The target was a bacterial 4-carboxymuconolactone decarboxylase.

Target sequence: MTESRFDIGMKVRKEVLGSEHVERTLARTTAFDADFQRFITETAWGSLWARPDLDRRTRSLVTIAILAALGREELALHLHASRNTGVDPHDIAEVLLHVAVYAGVPAANAAFSMAKKEFDQPAGGSEEASSPATSQEEDV

Starting minibinder: SEEEKAERLEAYAKMALFAAIGLRKAAKKEKKDKELKKNFEDLAKGKEKTAKIYEEAIKDPKKRKEAAKLWDKVTKIVNEDDMSKKVDKAYDNN

Here is the predicted structure of the unmutated complex.
Amino acid sequence: MTESRFDIGMKVRKEVLGSEHVERTLARTTAFDADFQRFITETAWGSLWARPDLDRRTRSLVTIAILAALGREELALHLHASRNTGVDPHDIAEVLLHVAVYAGVPAANAAFSMAKKEFDQPAGGSEEASSPATSQEEDV
Amino acid sequence: SEEEKAERLEAYAKMALFAAIGLRKAAKKEKKDKELKKNFEDLAKGKEKTAKIYEEAIKDPKKRKEAAKLWDKVTKIVNEDDMSKKVDKAYDNN
């Protein structure tokens, strides 16, 4: 009757990152990192992103800011995911201006470059859009 | 607890089945490279078999040894069985 933390997390993960991305991540998963993938699904997605206290858009903006400030490769994933979370390119530009002031211009410059590449891609947005080769595969 | 063990095995089975769905979609899209298409299909079959092993371990504790054997294989050094590399090559066309 009650959904497990894993089920809640998997639903949110697919909604935010897209089913095709999650399929690729789990295709790479073996017994070696299955516990890690379960942990991410239950914590990041099932215990943080699933919380009602901030909406998806706000959580996406916060996540983009943190990843940009720290220079994480996962920023590209979350810039792409912004299409699913109600974050548009104007929102992202505003967040990256905050990063420039509070984390530094070099981090913001790298993040702007990555965002421009993401938004120059065709916005297929359709049900059959094929994913190009992606960078790092770990979700957080 | 036995409940936590069952939940863990359920999560593993669900992850494997979802992975298989993706691998079969990739196989269906591959029209040109027949060897790559077959690699996707074989990987999908492996994921489905893994899911079945975990599902049976949920129902029958005696079958948990078979599920543990999958774990033991993965703890060996990189050169023996690197599913992650096979999947990367299949998706990246490298």

All structures and binding effects described here were computed, and none has been tested experimentally.

## Variant 1: M15D and Y54F

Met15, in the binder's first helix, lay against the target's Phe6, Leu26, Ala34, Gln37 and Arg38, while Tyr54 had no regular target contact. Predicted binding was weaker than for the starting design, with no reliable pose. A short, charged aspartate probably suited this partly hydrophobic patch poorly, although Y54F could have contributed.

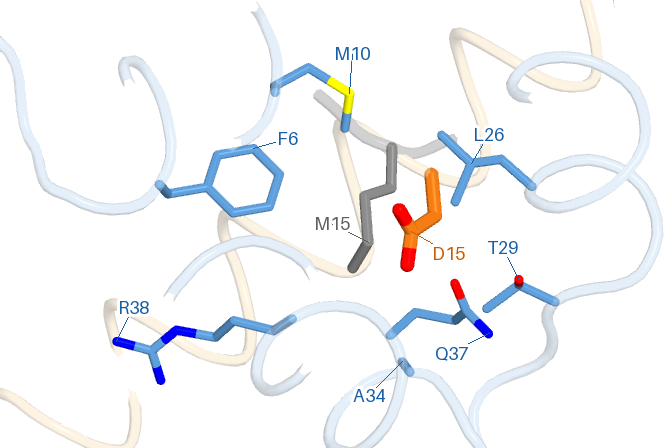
M15D, overlaid on the earlier pose near target Phe6, Leu26 and Arg38, with the old side chain gray, the new one orange and target residues blue. In every panel, a dashed line is a polar contact in that particular model; the text counts only contacts that most of the models share.

## Variant 2: G22R and Y54F

Binder Gly22 only grazed target Glu23, and Tyr54 was outside the interface. This variant ranked lower and could not be placed with confidence. Arginine may have been too bulky for a spot occupied by glycine, but Y54F, shared with variant 1, remained a possible cause.

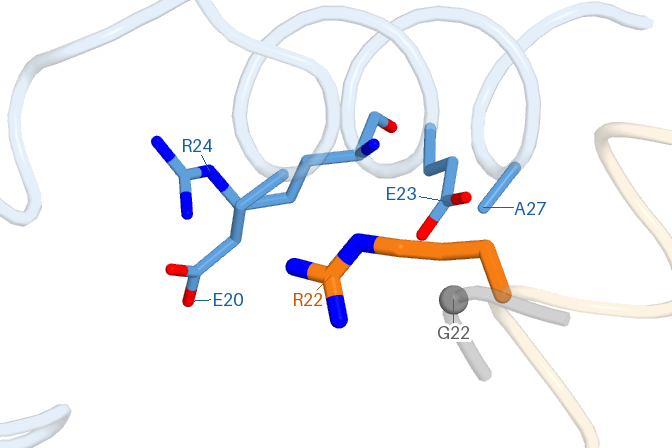
G22R beside target Glu20, Glu23, Arg24 and Ala27.

## Variant 3: K47L and V87E

Lys47, in the binder's second helix, touched target Ala27 and hydrogen-bonded to the backbone of Ala27 and Thr29. Binder Val87 rested on target Ala27 and Arg28. The pair was expected to reduce affinity, and the binding mode became uncertain. Leucine cannot supply lysine's side-chain hydrogen bonds, and glutamate put a charge at a packing position, so either could have been responsible.

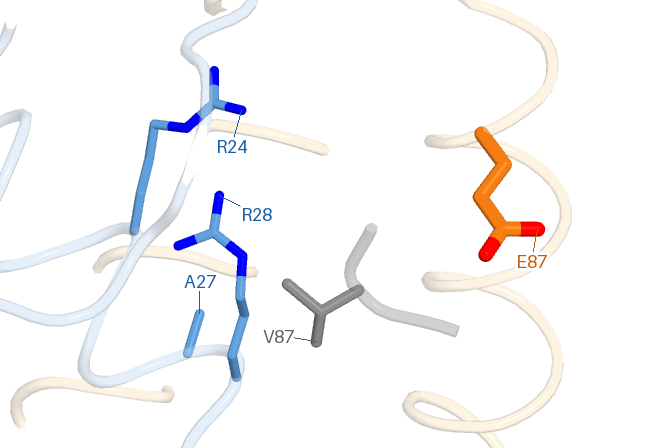
V87E, overlaid on the earlier pose, with target Arg24, Ala27 and Arg28.

## Variant 4: M15Q and W71L

These replacements changed binder Met15, on the target's Phe6/Leu26 patch, and Trp71, a third-helix residue that brushed target Ala31 and Asp35. They were predicted to stabilize the complex, and both entered the running best.

Gln15 still reached target Phe6 and Leu26 and added hydrogen bonds to the backbone of Ala34 and Arg38. Leu71 only skimmed target Ala31. Glutamine's methionine-like length and neutral amide plausibly suited the site, though the gain could equally have come from removing the tryptophan.

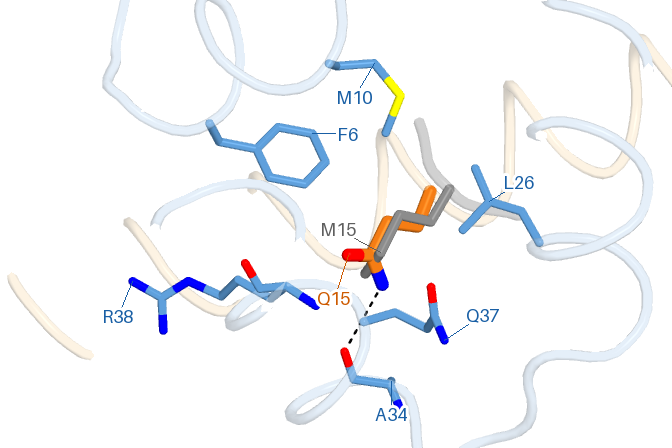
M15Q among target Phe6, Leu26, Ala34 and Arg38.

## Variant 5: F18D and E41K

Phe18, in the binder's first helix, covered target Met10, Lys14 and Leu26, whereas Glu41 had no lasting contact. Predicted binding was much weaker, and no dependable pose emerged. Losing the nonpolar cover over these side chains was the likelier cause, although E41K was not tested separately.

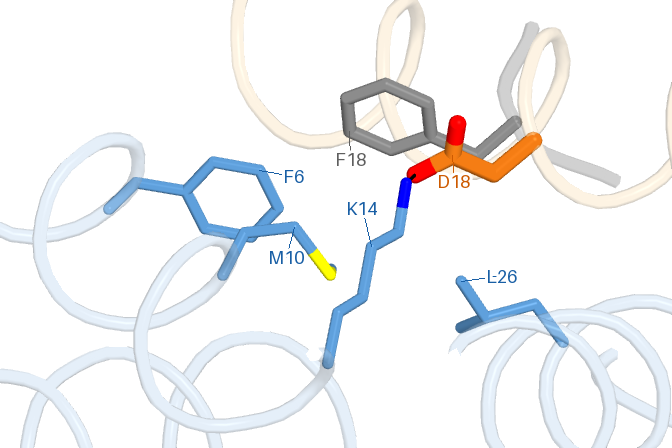
F18D with target Phe6, Met10, Lys14 and Leu26.

## Variant 6: Q15M and L23F

Binder Gln15 had its packing and backbone hydrogen bonds around target Phe6, and binder Leu23 sat against target Ala27. The variant ranked far lower, without a trustworthy pose. Since methionine had already fitted at position 15 in the starting design, suspicion fell on the larger, rigid phenylalanine at 23.

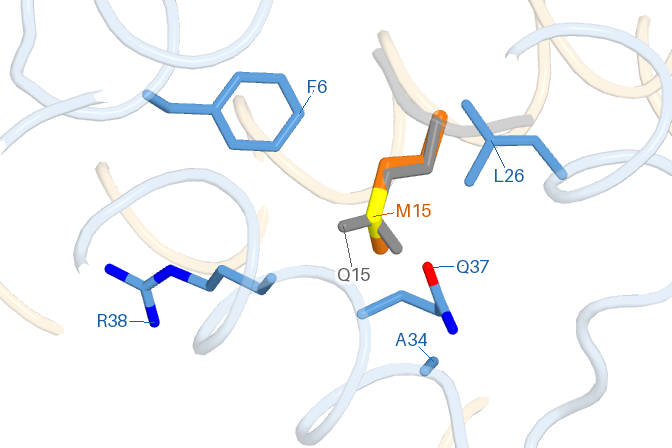
Q15M near target Phe6, Leu26, Ala34 and Arg38.

## Variant 7: Q15Y and N94R

Tyrosine replaced the binder glutamine that touched target Phe6 and Leu26, and arginine replaced the terminal Asn94, which had no steady partner. Together they were predicted to destabilize the complex greatly, leaving its geometry unresolved. An aromatic ring may not have fitted where slender, flexible side chains did.

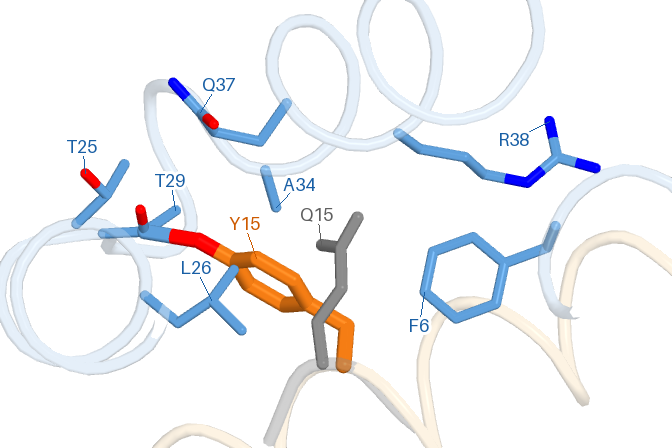
Q15Y surrounded by target Phe6, Leu26, Gln37 and Arg38.

## Variant 8: Y12I and Q15M

Binder Tyr12 lay on target Ala34 and Asp35 and hydrogen-bonded to the latter, while Gln15 occupied the neighboring Phe6/Leu26 patch. Predicted binding was essentially unchanged, so the running best stayed.

Ile12 touched only target Ala34. Met15 gave up the backbone hydrogen bonds but contacted target Phe6, Leu26, Gln37 and Arg38. Nonpolar packing apparently could stand in for these polar interactions, and the tolerance of Q15M pointed further toward L23F in variant 6.

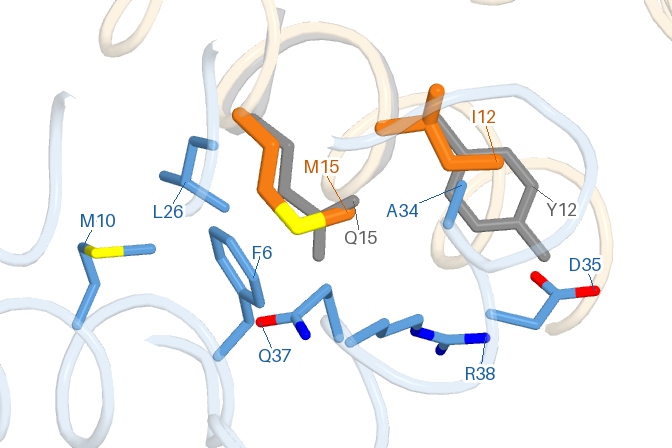
Q15M and Y12I with target Phe6, Leu26, Ala34, Asp35 and Arg38.

## Variant 9: E10K and F18D

Binder Glu10 made no consistent contact, while Phe18 lay over target Met10, Lys14 and Leu26. The replacements were expected to reduce affinity sharply, and the binder had no convincing placement. Seeing this with a different companion replacement strengthened the case against aspartate at 18.

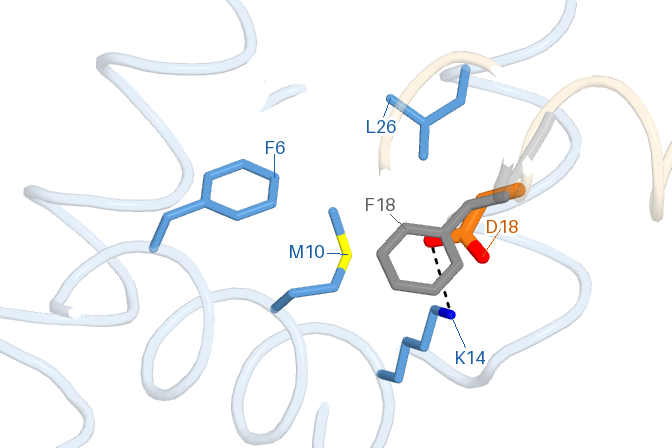
F18D facing target Met10, Lys14 and Leu26.

## Variant 10: A19E and L71A

Ala19, in the binder's first helix, nestled against target Leu26 and Ala27, and Leu71 made glancing contact with target Ala31. This variant ranked far below the running best, with an uncertain pose. A close, nonpolar fit probably left little room for glutamate, though shortening Leu71 may also have mattered.

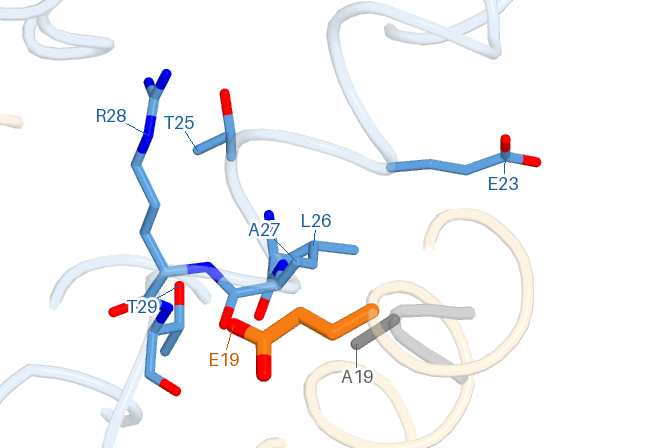
A19E, overlaid on the earlier pose, beside target Glu23, Leu26 and Ala27.

## Variant 11: R8M and L71S

Binder Arg8 leaned on target Arg38, bringing like charges together, and Leu71 was at the fringe near target Ala31. The ranking stayed about level, and neither replacement was kept.

Met8 preserved the packing on target Arg38 without the repulsion, while Ser71 had no steady contact. Either both effects were small or they canceled. Tolerance of a small residue at 71 also made A19E the likelier problem in variant 10.

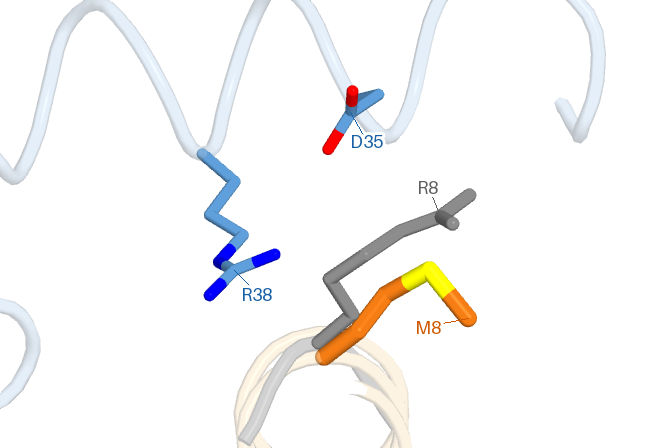
R8M next to target Asp35 and Arg38.

## Variant 12: K73F and E80H

Lys73, in the binder's third helix, had no regular target partner, and Glu80, in the following loop, just reached target Thr30. Predicted binding became far weaker, and no reliable pose was found. Such sparse original contacts did not explain the loss.

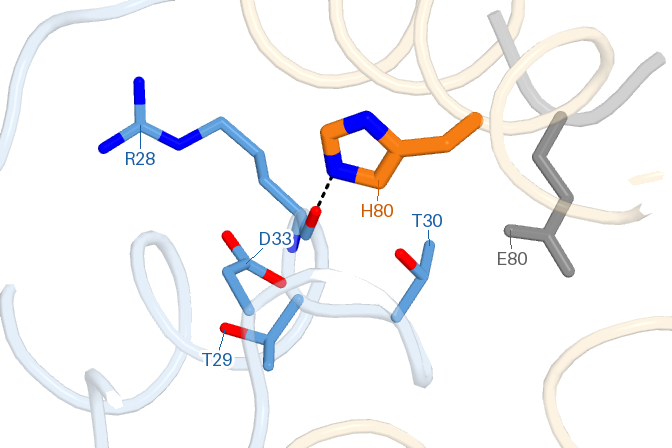
E80H near target Arg28, Thr29, Thr30 and Asp33.

## Variant 13: K47D and E80N

Binder Lys47 touched target Ala27 and hydrogen-bonded to the Thr29 backbone, while Glu80 grazed target Thr30. The pair was predicted to destabilize the complex severely, and the pose was doubtful. Aspartate, like leucine in variant 3, cannot donate a side-chain hydrogen bond to a backbone carbonyl. However, both variants that altered Glu80 also ranked far lower, so the cause remained ambiguous.

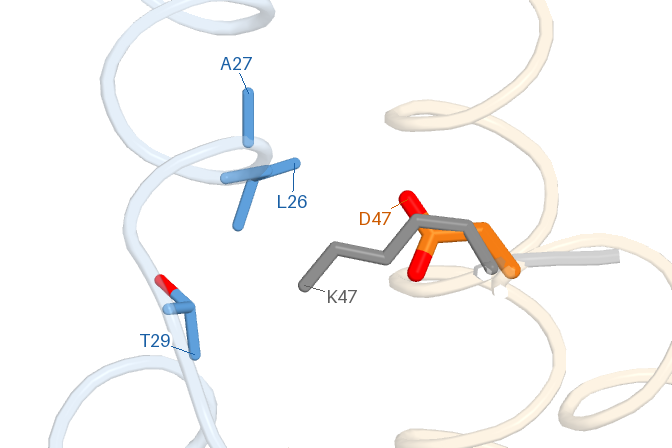
K47D, overlaid on the earlier pose, with target Leu26, Ala27 and Thr29.

## Variant 14: Q15M and F18I

Binder Gln15 and Phe18 both touched target Leu26, with the former also reaching Phe6 and the latter Met10 and Lys14. The combination was expected to enhance affinity and became the running best.

Met15 packed against target Phe6, Leu26, Ala34, Gln37 and Arg38. Ile18 kept the phenylalanine's partners and added target Glu23, and binder Glu80 gained contact with target Ala31. Aliphatic side chains seemed to fit this surface well together, although neither replacement was isolated.

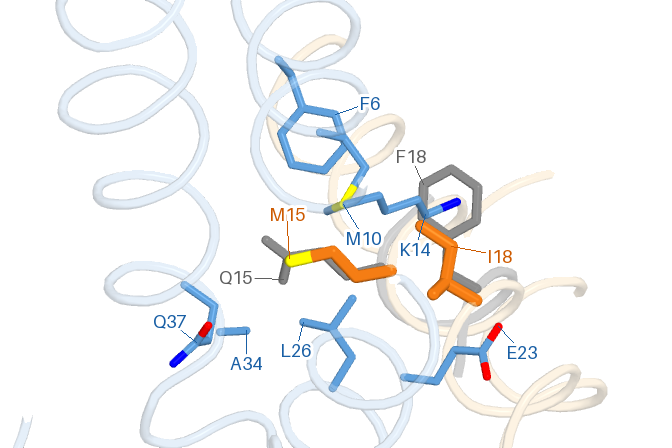
Q15M and F18I against target Phe6, Met10, Lys14, Glu23 and Leu26.

## Variant 15: K14I and D92L

The binder's Lys14 lay along target Phe6 and formed a salt bridge with target Asp7. Its Asp92 only brushed target Arg24. The variant ranked much lower and lacked a credible pose. Isoleucine could offer packing but no charge, so losing the Asp7 pairing was a plausible cause, alongside removal of an acid near Arg24.

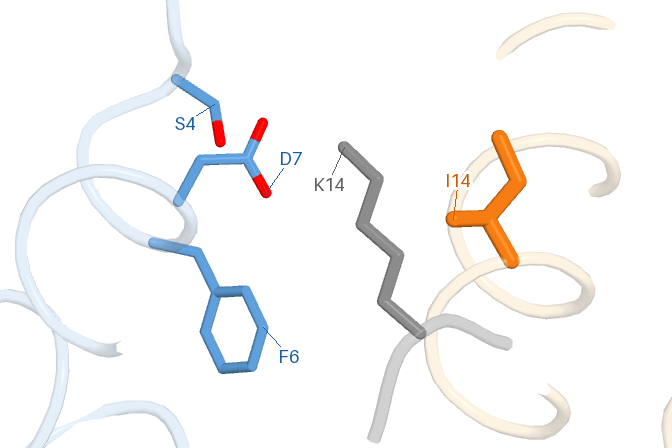
K14I beside target Ser4, Phe6 and Asp7.

## Variant 16: I18D and T75A

Binder Ile18 contacted target Met10, Lys14, Glu23 and Leu26, while Thr75, in the third helix, had no stable contact. Predicted binding was weaker.

Asp18 formed a salt bridge with target Lys14 and still touched Leu26, but lost Met10 and Glu23. Binder Lys25 also stopped packing on target Glu23, and Ala75 found no partner. In line with the F18D variants, a charge pair apparently could not make up for lost hydrophobic coverage.

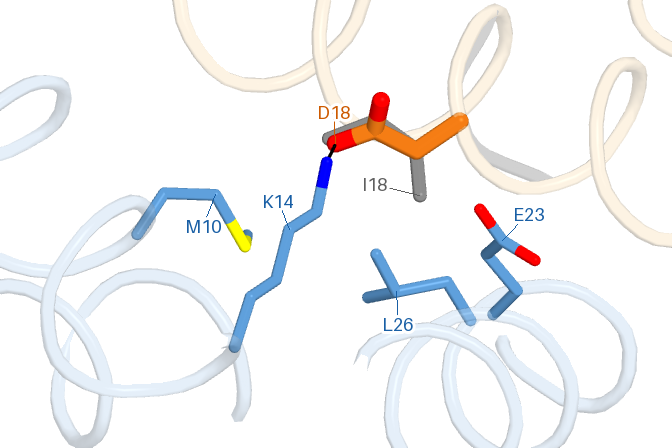
I18D with target Met10, Lys14, Glu23 and Leu26.

## Variant 17: Y12I and L17K

Binder Tyr12 rested on target Ala34 and Asp35, hydrogen-bonding to Asp35, and Leu17 made no steady contact. This variant ranked higher, and both replacements were carried forward.

Ile12 retained only target Ala34, and Lys17 did not engage the target. Elsewhere, binder Leu71 settled onto target Ala31 and Ile77 onto Phe32, although binder Asp72 approached the like-charged target Asp35. Y12I had been part of a neutral pair in variant 8, so the gain may have depended on L17K or on the changed background.

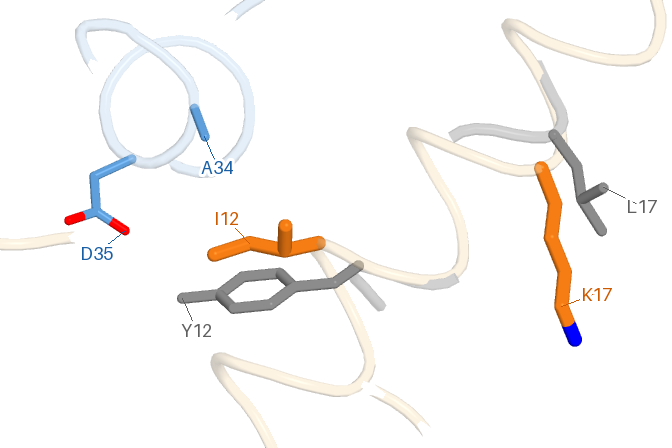
The Y12I and L17K variant, with target Ala34 and Asp35.

## Variant 18: R64E and T75A

Neither Arg64 nor Thr75, both in the binder's third helix, had a consistent target contact. Their replacement was predicted to stabilize the complex substantially, giving a new running best.

The pose shifted. Glu64 remained out of contact, but Ala75 and Leu71 packed on target Thr30. Binder Arg8 gained packing on target Asp35, binder Lys29 formed a salt bridge with target Glu20, and the Asp72 repulsion disappeared. Binder Ile77 and Glu80 lost contact with target Phe32 and Thr30, respectively.

The smaller alanine may have let the helix sit closer. It had made no contact in variant 16, though, so any benefit probably depended on context, and R64E may have shared the credit.

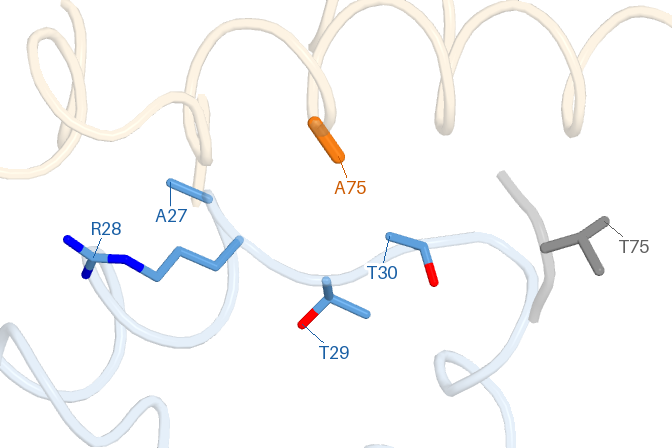
T75A with target Ala27, Arg28, Thr29 and Thr30, the old binder overlaid on the new pose.

## Variant 19: K14E and N79E

Binder Lys14 touched target Phe6 and paired with Asp7. Binder Asn79 lay against target Arg28 and hydrogen-bonded to its backbone. The replacements were expected to reduce affinity and were not kept.

Glu14 retained target Phe6 but lost the salt bridge, while Glu79 traded the backbone bond for a salt bridge with target Arg28. Binder Ala75 moved from target Thr30 to Arg28, Leu71 left target Ala31, and Lys29 lost target Glu20. The new charge pair apparently did not offset these losses.

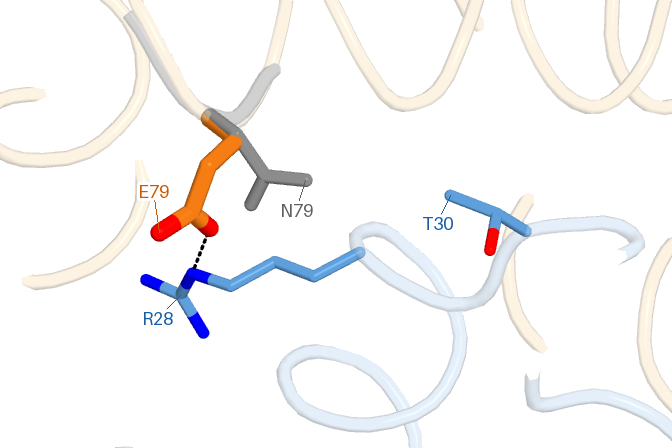
N79E beside target Arg28 and Thr30.

## What the predictions favored

The best design overall was variant 18, which ranked far higher than the start and had a confidently modeled interface. It carried Y12I, L17K, F18I, R64E, W71L and T75A, with methionine restored at 15.

Final sequence: SEEEKAERLEAIAKMAKIAAIGLRKAAKKEKKDKELKKNFEDLAKGKEKTAKIYEEAIKDPKKEKEAAKLLDKVAKIVNEDDMSKKVDKAYDNN

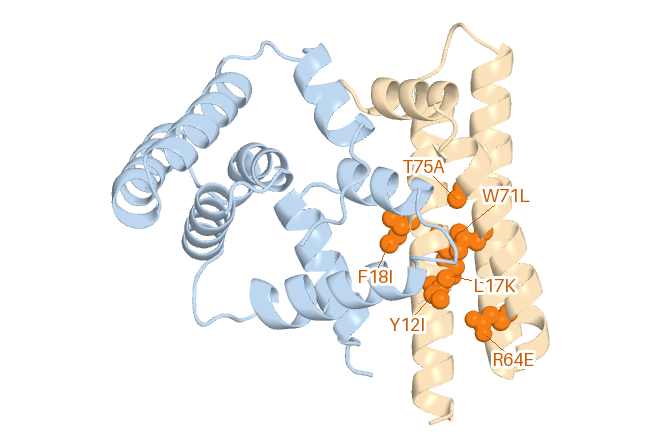
The final complex, with the target pale blue, the binder pale orange and side chains that differ from the start as orange spheres.

The predictions favored a largely nonpolar first-helix face over target Phe6, Met10, Leu26 and Ala27. That meant methionine or glutamine at binder position 15, a hydrophobe such as isoleucine at 18, and small alanines at 11 and 19. On the third helix, Leu71 and a compact Ala75 suited the target's Thr30/Ala31 loop.

Around this packing, the favored design paired binder Arg8, Lys14, Lys25 and Lys29 with target Asp35, Asp7, Glu23 and Glu20, respectively, and binder Asp88 with target Arg24 and Arg28. Binder Lys47 and Asn79 supplied hydrogen bonds to the target backbone at Ala27 and Arg28.

With the caution that replacements always came in pairs, the predictions argued against acids at binder positions 15, 18 and 19, aromatics at 15 and 23, arginine at 22, and giving up Lys14, Lys47 or Glu80. They did not favor trading hydrophobic coverage or a backbone hydrogen bond for a new salt bridge.